The target was the ATP-dependent Clp protease adapter protein ClpS from Kocuria: MSSAPAESPVLEREEQAVTAMNVPWNVVVWDDPVNLMSYVVYVFRAHFGYSDAKARKLMLEVHNRGRSIVFTGTLEEAETHVSSLHGYGLWATYEKAGEH

The starting design was a 94-residue minibinder: MKLSKEELKKMTKEELSKKVEELEEKGKYDEAVEFLIRTFAEQMGVSEELSEAKIKKYKAVLKKISEEGMKEIVRKLARTAKAAIKQRELREAQ

Modelled complex:
């Protein structure tokens, strides 16, 4: 009789981690003409710790494309980020990656 | 005229689109902005203090732009409010 209690704990954790990584959530910031572009850059730097170059790139995507995905992670992370971004006065939502 | 918080929390994308169309047809852009910002705030749990401050800023902008500009602002806010409604639906499905 072959026993499979020996499925390695490492293998089970790796499979679970891969599964969790396959259901990402995007935090989306939307264009909001009443916020200064420099303020949006400040928020991305202050909240996410992004470099000035990355924060400016994301701000320009918001401005030019109407929205930008500024963070991707778990649902809980996305919920927390969206709440914080609202505290800064930015329009933010979250959505499943690839969902329409 | 002002919808209750419960009505805003339960807003559907179809109801939102119909209300915006009615307000735009009547030239009531200030009311459309108020409705959309309050809908977003109720969907997302944004404080009344923050949402009312944003409404004030938007009304100041509306005084300085063309009707075409007002329509564009309303379209942007409507897209954002619809996204908030979808986020609520996703959370309720869990």
């Amino acid at each position: 009789m072959s026993s499979a209690p020996a499925e390695s704990p490492v293998l089970e954790r790796e499979e679970q981690a891969v599964t969790a990584m396959n259901v990402p959530w995007n935090v989306v910031v939307w264009d909001d003409p009443v916020n200064l572009m420099s303020y949006v850059v400040y928020v991305f730097r202050a909240h996410f710790g992004y470099s000035d170059a990355k924060a400016r790139k994301l701000m320009l995507e918001v401005h030019n494309r109407g929205r930008s995905i500024v963070f991707t992670g778990t649902l809980e992370e996305a919920e927390t980020h969206v709440s914080s971004l609202h505290g800064y006065g930015l329009w933010a939502t979250y959505e499943k990656a690839g969902e329409h | 005229m002002k919808l209750s918080k419960e009505e805003l929390k339960k807003m559907t994308k179809e109801e939102l689109s119909k209300k915006v169309e009615e307000l735009e047809e009547k030239g009531k852009y200030d009311e459309a902005v108020e409705f959309l910002i309050r809908t977003f705030a109720e969907q997302m749990g944004v404080s009344e203090e923050l949402s009312e401050a944003k409404i004030k800023k938007y009304k100041a902008v509306l005084k300085k732009i063309s009707e075409e500009g007002m329509k564009e602002i309303v379209r942007k806010l409507a897209r954002t409010a619809k996204a908030a409604i979808k986020q609520r639906e996703l959370r309720e499905a869990q």

The site on ClpS included the aromatic side chains of W30 and W91, a loop carrying the acidic D31 and D32 and the nonpolar P33 and V34, a helix bearing H86, and a strand with T93 and Y94. The binder met it mainly through helices 3, 4 and 5. All structures and conclusions about binding here rest on computational predictions, not measurements. Each mutant was made from, and compared with, the best design so far, called the working design.

For the F40→H + V46→Q + K54→F + A83→S mutant, binding was expected to be far weaker than the starting design's. Binder F40 and V46 had rested against target H86, K54 had formed a salt bridge with target D32, and A83 had touched target W30. No reliable pose emerged, and no single mutation could be blamed.

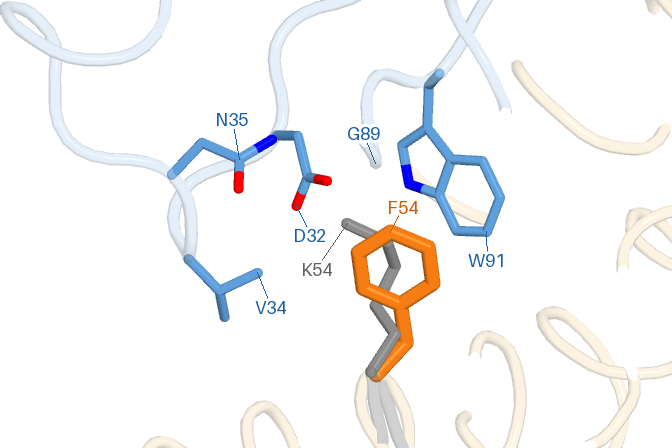
K54→F overlaid on the earlier pose, with the old side chain gray, the new one orange, and target residues, including D32, G89 and W91, blue. Throughout, dashed lines are the polar contacts of just the one model drawn; the discussion ignores those that don't recur across predictions.

The Y58→L mutant was predicted to be a much weaker binder than the working design. On helix 4, Y58 had hydrogen-bonded to target D32 and lain against P33 and V34. Leucine has neither the hydroxyl nor the flat ring, which may explain why the mutant could not be placed with confidence.

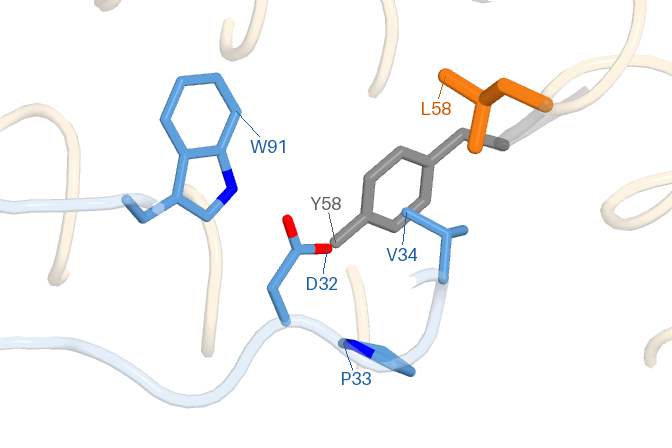
Y58→L on the earlier pose, with target D32, P33, V34 and W91.

The modelled interface after L77→W was plausibly far less stable. L77, on helix 5, had only grazed target W91. A bulky indole may not have fitted there, though the new pose was too uncertain to tell.

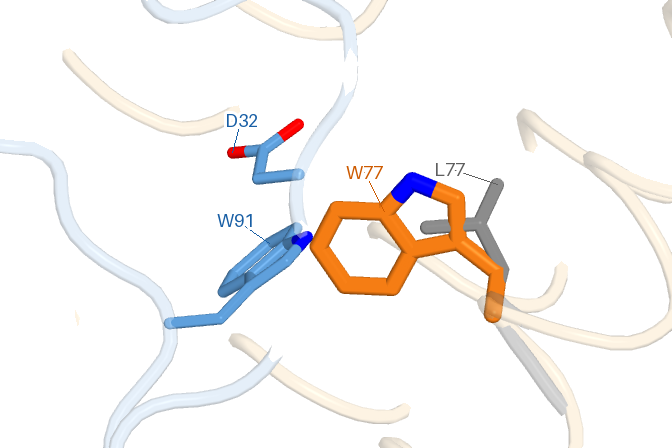
L77→W on the earlier pose, beside target D32 and W91.

Modelling K54→Y suggested much poorer binding. Besides pairing with target D32, this helix 4 lysine had hydrogen-bonded to the backbone of target G89 and leaned on W91. No dependable pose resulted, perhaps because neutral tyrosine cannot form the salt bridge.

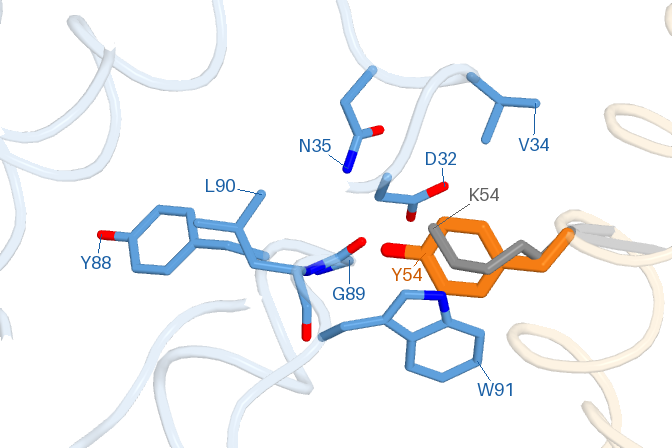
K54→Y on the earlier pose, among target D32, G89 and W91.

Predicted binding after K56→E was better, and this mutant became the working design. Neither side chain at this helix 4 position touched the target consistently, so contacts did not explain the gain. Glutamate may have eased repulsion among the binder's nearby lysines.

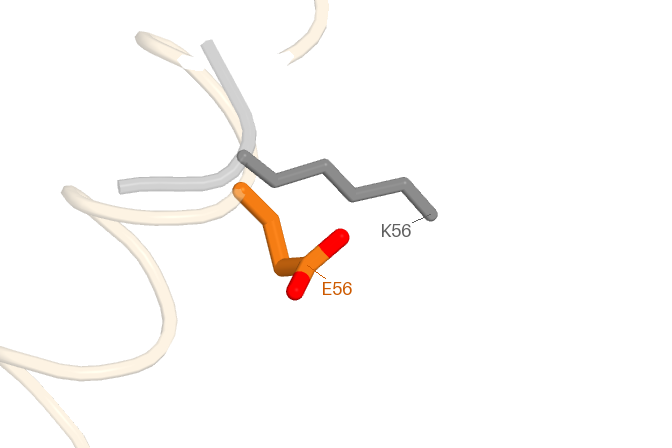
K56→E, with no target residue near enough to draw.

When K54→Y was made in this new background, the predicted interaction was weakened. Tyrosine kept a hydrogen bond to the backbone of target G89 but gave up the D32 salt bridge and the W91 contact. Binder Y58 gained packing and a hydrogen bond with target W91, apparently too little compensation.

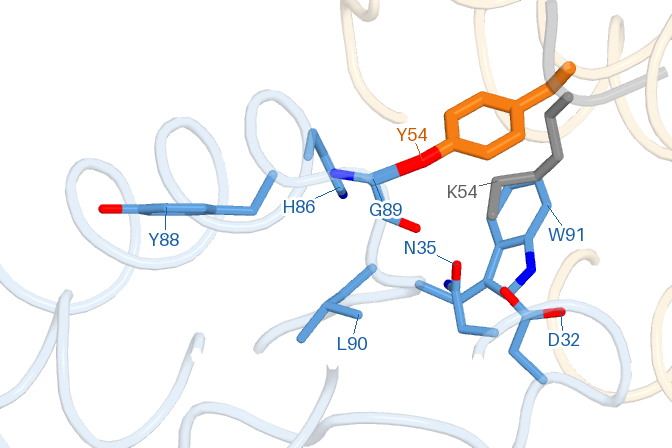
K54→Y with target D32, H86, G89 and W91.

For the Q87→I mutant, expected binding was far weaker than the working design's. On helix 5, Q87 had lain along target T93 and Y94 and hydrogen-bonded to the Y94 backbone. An isoleucine side chain cannot make that bond, a likely reason the binder found no convincing placement.

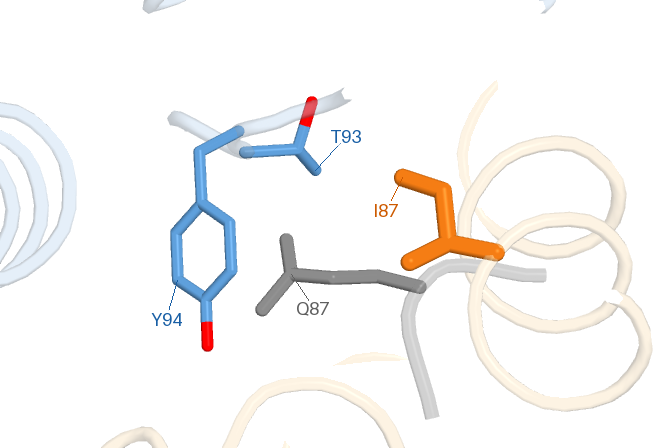
Q87→I beside target T93 and Y94.

The K54→S mutant was a much weaker binder in the prediction, with no trustworthy pose. Serine is small and tyrosine large, yet both fared badly, suggesting that what mattered was lysine's ability to carry a positive charge to target D32.

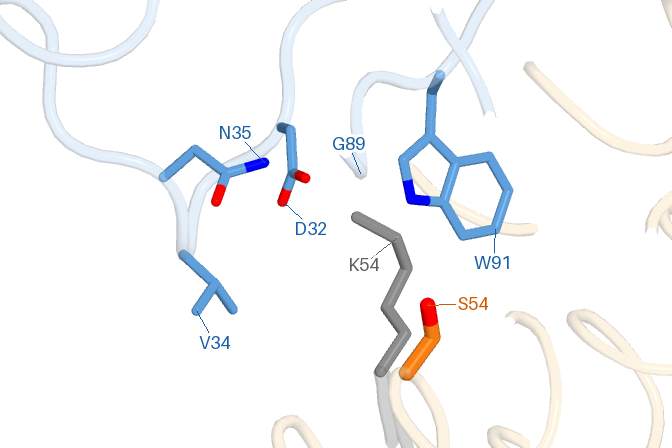
K54→S near target D32, G89 and W91.

After F40→H + L50→R + I73→M + L90→F, the computed interface was plausibly much less stable. Binder F40 had packed against target H86 and W91, while the other three made marginal or unsteady contact. The more polar histidine was thus a reasonable suspect, but the pose was unresolved and the mutations could not be separated.

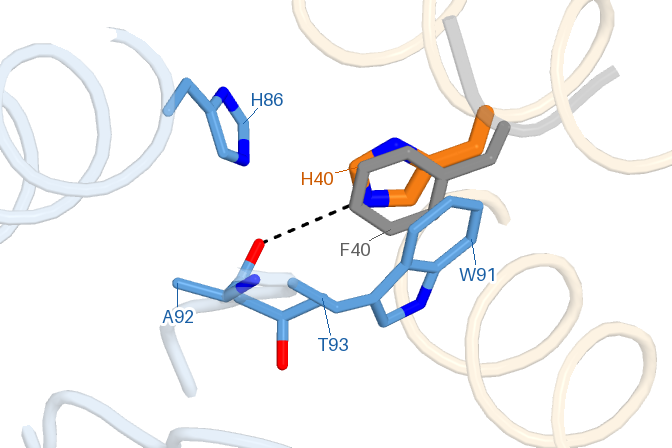
F40→H with target H86, W91, A92 and T93.

Modelling M44→L pointed to far poorer binding. M44, on helix 3, had reached target H86 and T93. Leucine is similarly hydrophobic but branched, and an awkward fit may be why no clear binding mode appeared.

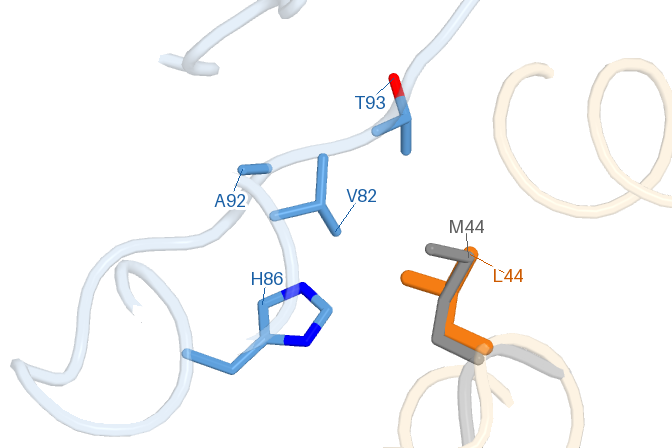
M44→L on the earlier pose, near target H86 and T93.

Computed binding after T80→W was far worse than that of the working design. T80, on helix 5, had sat against target W30 and W91. There was probably no room for another indole, and the mutant's placement was uncertain.

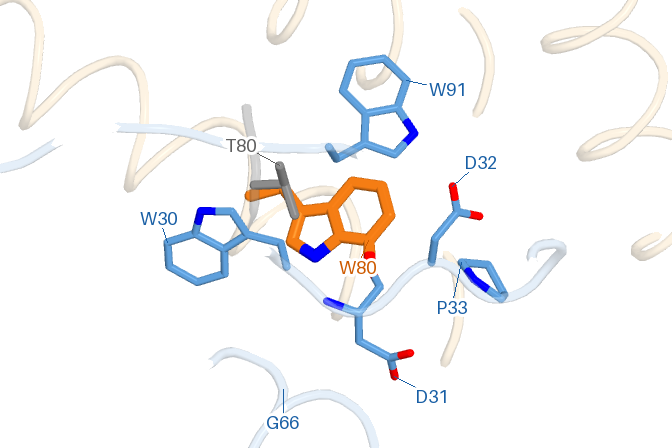
T80→W among target W30, D31, P33 and W91.

In the V46→L mutant, the modelled interaction was greatly weakened. This loop valine had packed against target H86, whereas leucine only brushed it and the whole binder shifted. Binder F40 and M44 left H86 and met target W30, binder L50 moved onto H86, and binder K76 lost its salt bridge to target D31. One extra carbon seemed enough to disturb distant contacts.

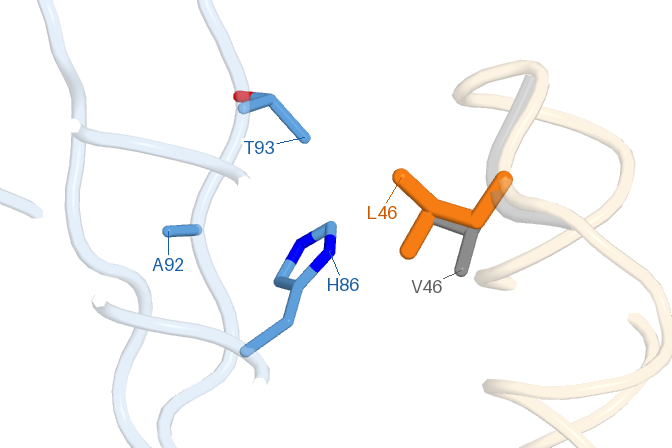
V46→L with the old binder laid onto the new pose, beside target H86, A92 and T93.

For the T80→I mutant, binding was expected to be stronger, and the mutation joined K56→E in the working design. Isoleucine still lay against target W30 and W91. Elsewhere, binder Y58 gained packing and a hydrogen bond with target W91, and binder I73 settled against target P33. Isoleucine keeps threonine's branched shape without its hydroxyl, which probably suited this aromatic surface while avoiding tryptophan's bulk.

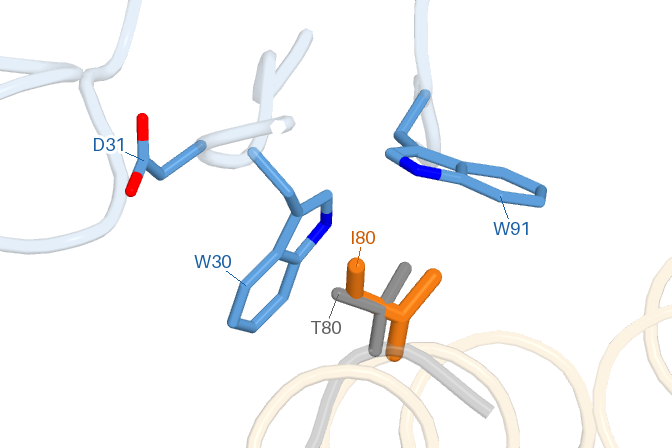
T80→I with target W30, D31 and W91.

The A81→V mutant was predicted to be a far weaker binder. A81, on helix 5, had no lasting target contact and the mutant gave no reliable pose, so contacts offered no explanation.

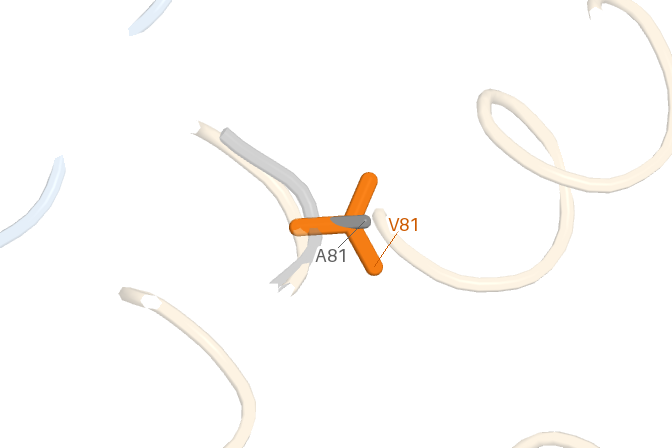
A81→V on the earlier pose, with no target residue close enough to show.

The modelled interface after M44→A + K57→R + M70→K + A81→V was plausibly more stable, and all four mutations entered the working design. A44 lost methionine's packing and only skimmed target H86. On helix 4, R57 hydrogen-bonded to the backbone of target V34, where lysine had simply packed. Binder positions 70 and 81, on helix 5, had no steady target contact before or after. The new bond may have helped, but no mutant isolated it. Notably, A81→V, so damaging alone, was tolerated in this company.

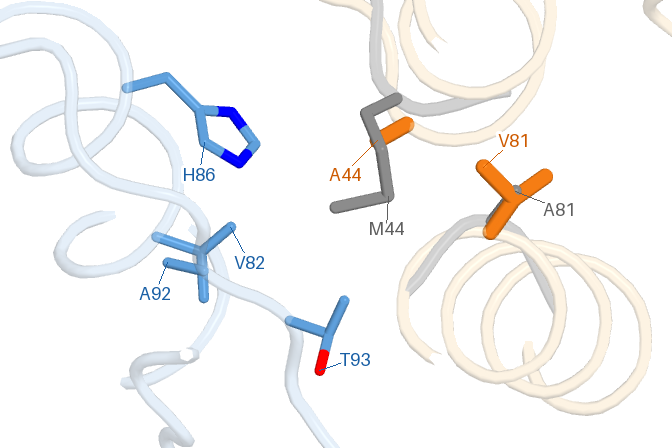
M44→A + A81→V, with target V82, H86, A92 and T93.

Modelling A44→S suggested essentially unchanged binding, so the working design kept alanine. Both small side chains merely grazed target H86, and the added hydroxyl apparently found little to do.

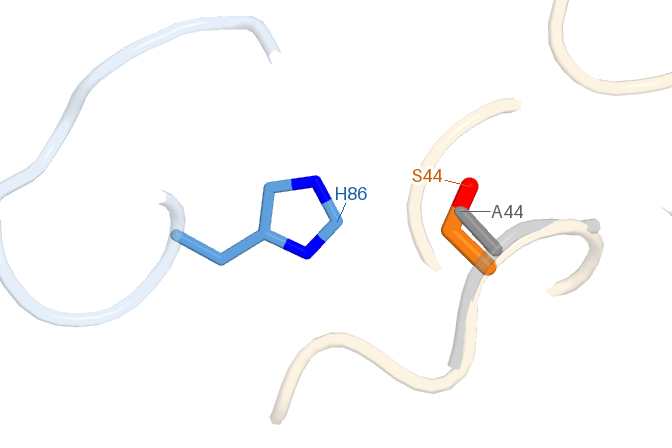
A44→S beside target H86.

Predicted binding after R57→N was on par with that of the working design, which retained arginine. Asparagine lost the hydrogen bond to the backbone of target V34 and scarcely touched that residue, suggesting the bond was dispensable.

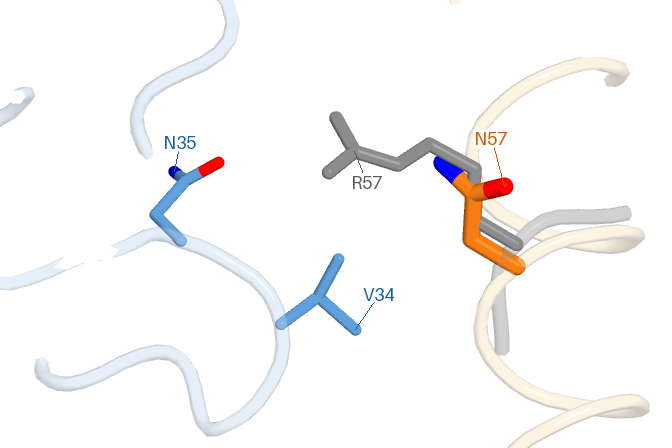
R57→N near target V34 and N35.

In the I80→L mutant, the predicted interaction was roughly preserved, and isoleucine stayed. Leucine covered the same target residues, W30 and W91, while binder K54 picked up a contact with target V34. Either medium-sized aliphatic side chain seemed to serve.

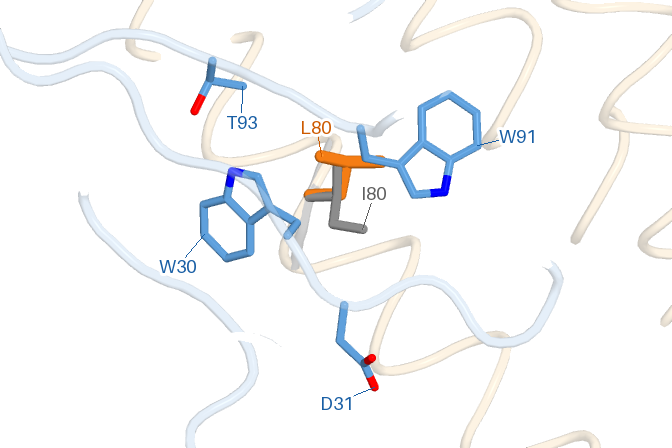
I80→L with target W30, D31, W91 and T93.

For the F40→A + L50→F + Y58→Q + L90→F mutant, binding was expected to be far weaker. It removed the F40 ring from target H86, W91 and T93, and the Y58 ring from the target's D32 loop and W91. Binder L50 had only brushed target H86 and G87, and L90 had rested on target W25. Losing both rings plausibly left the binder without a definite pose, though the added phenylalanines may have contributed.

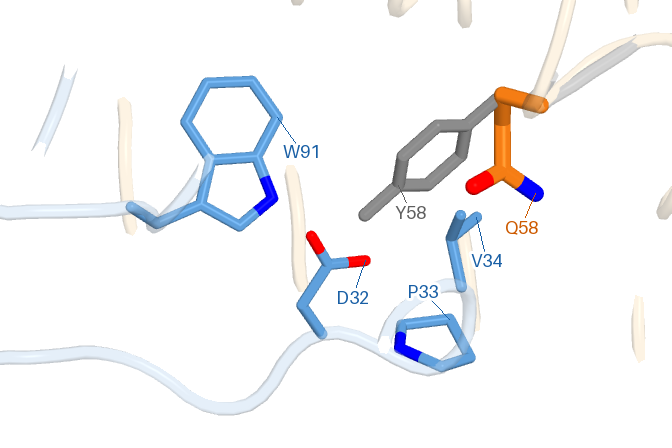
Y58→Q on the earlier pose, with target D32, P33, V34 and W91.

The best design overall carried M44→A + K56→E + K57→R + M70→K + T80→I + A81→V. It had a confidently modelled interface and was predicted to bind far better than the start.

Its sequence was: MKLSKEELKKMTKEELSKKVEELEEKGKYDEAVEFLIRTFAEQAGVSEELSEAKIERYKAVLKKISEEGKKEIVRKLARIVKAAIKQRELREAQ

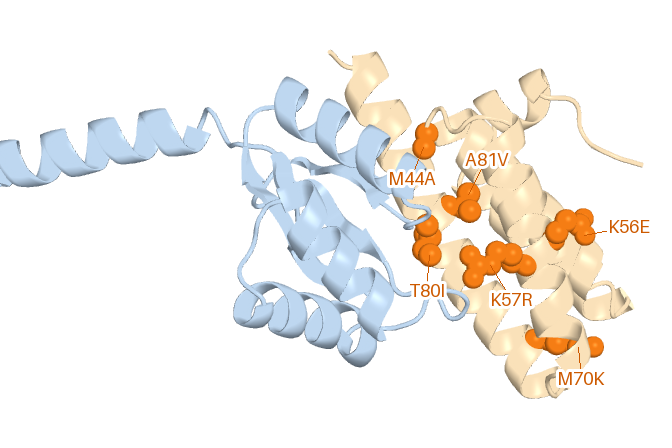
The final complex, with the target pale blue, the binder pale orange, and side chains that differ from the start as orange spheres.

Taken together, the predictions favored a binder that covered target W30 and W91 with well-fitted nonpolar side chains and made polar contacts around them. On the binder, that meant isoleucine or leucine at 80, lysine at 54 and tyrosine at 58 to engage target D32 and W91, and glutamine at 87 for the backbone of target Y94. Valine at 46 suited target H86. Binder F40 and the salt bridge from K76 to target D31 also belonged to the favored interface, though neither residue was mutated alone. In the final background, position 44 accepted alanine or serine, and 57 arginine or asparagine. The predictions disfavored tryptophan at 77 or 80, leucine at 44 or 46, and giving up the charge at 54, the phenol ring at 58 or the amide at 87.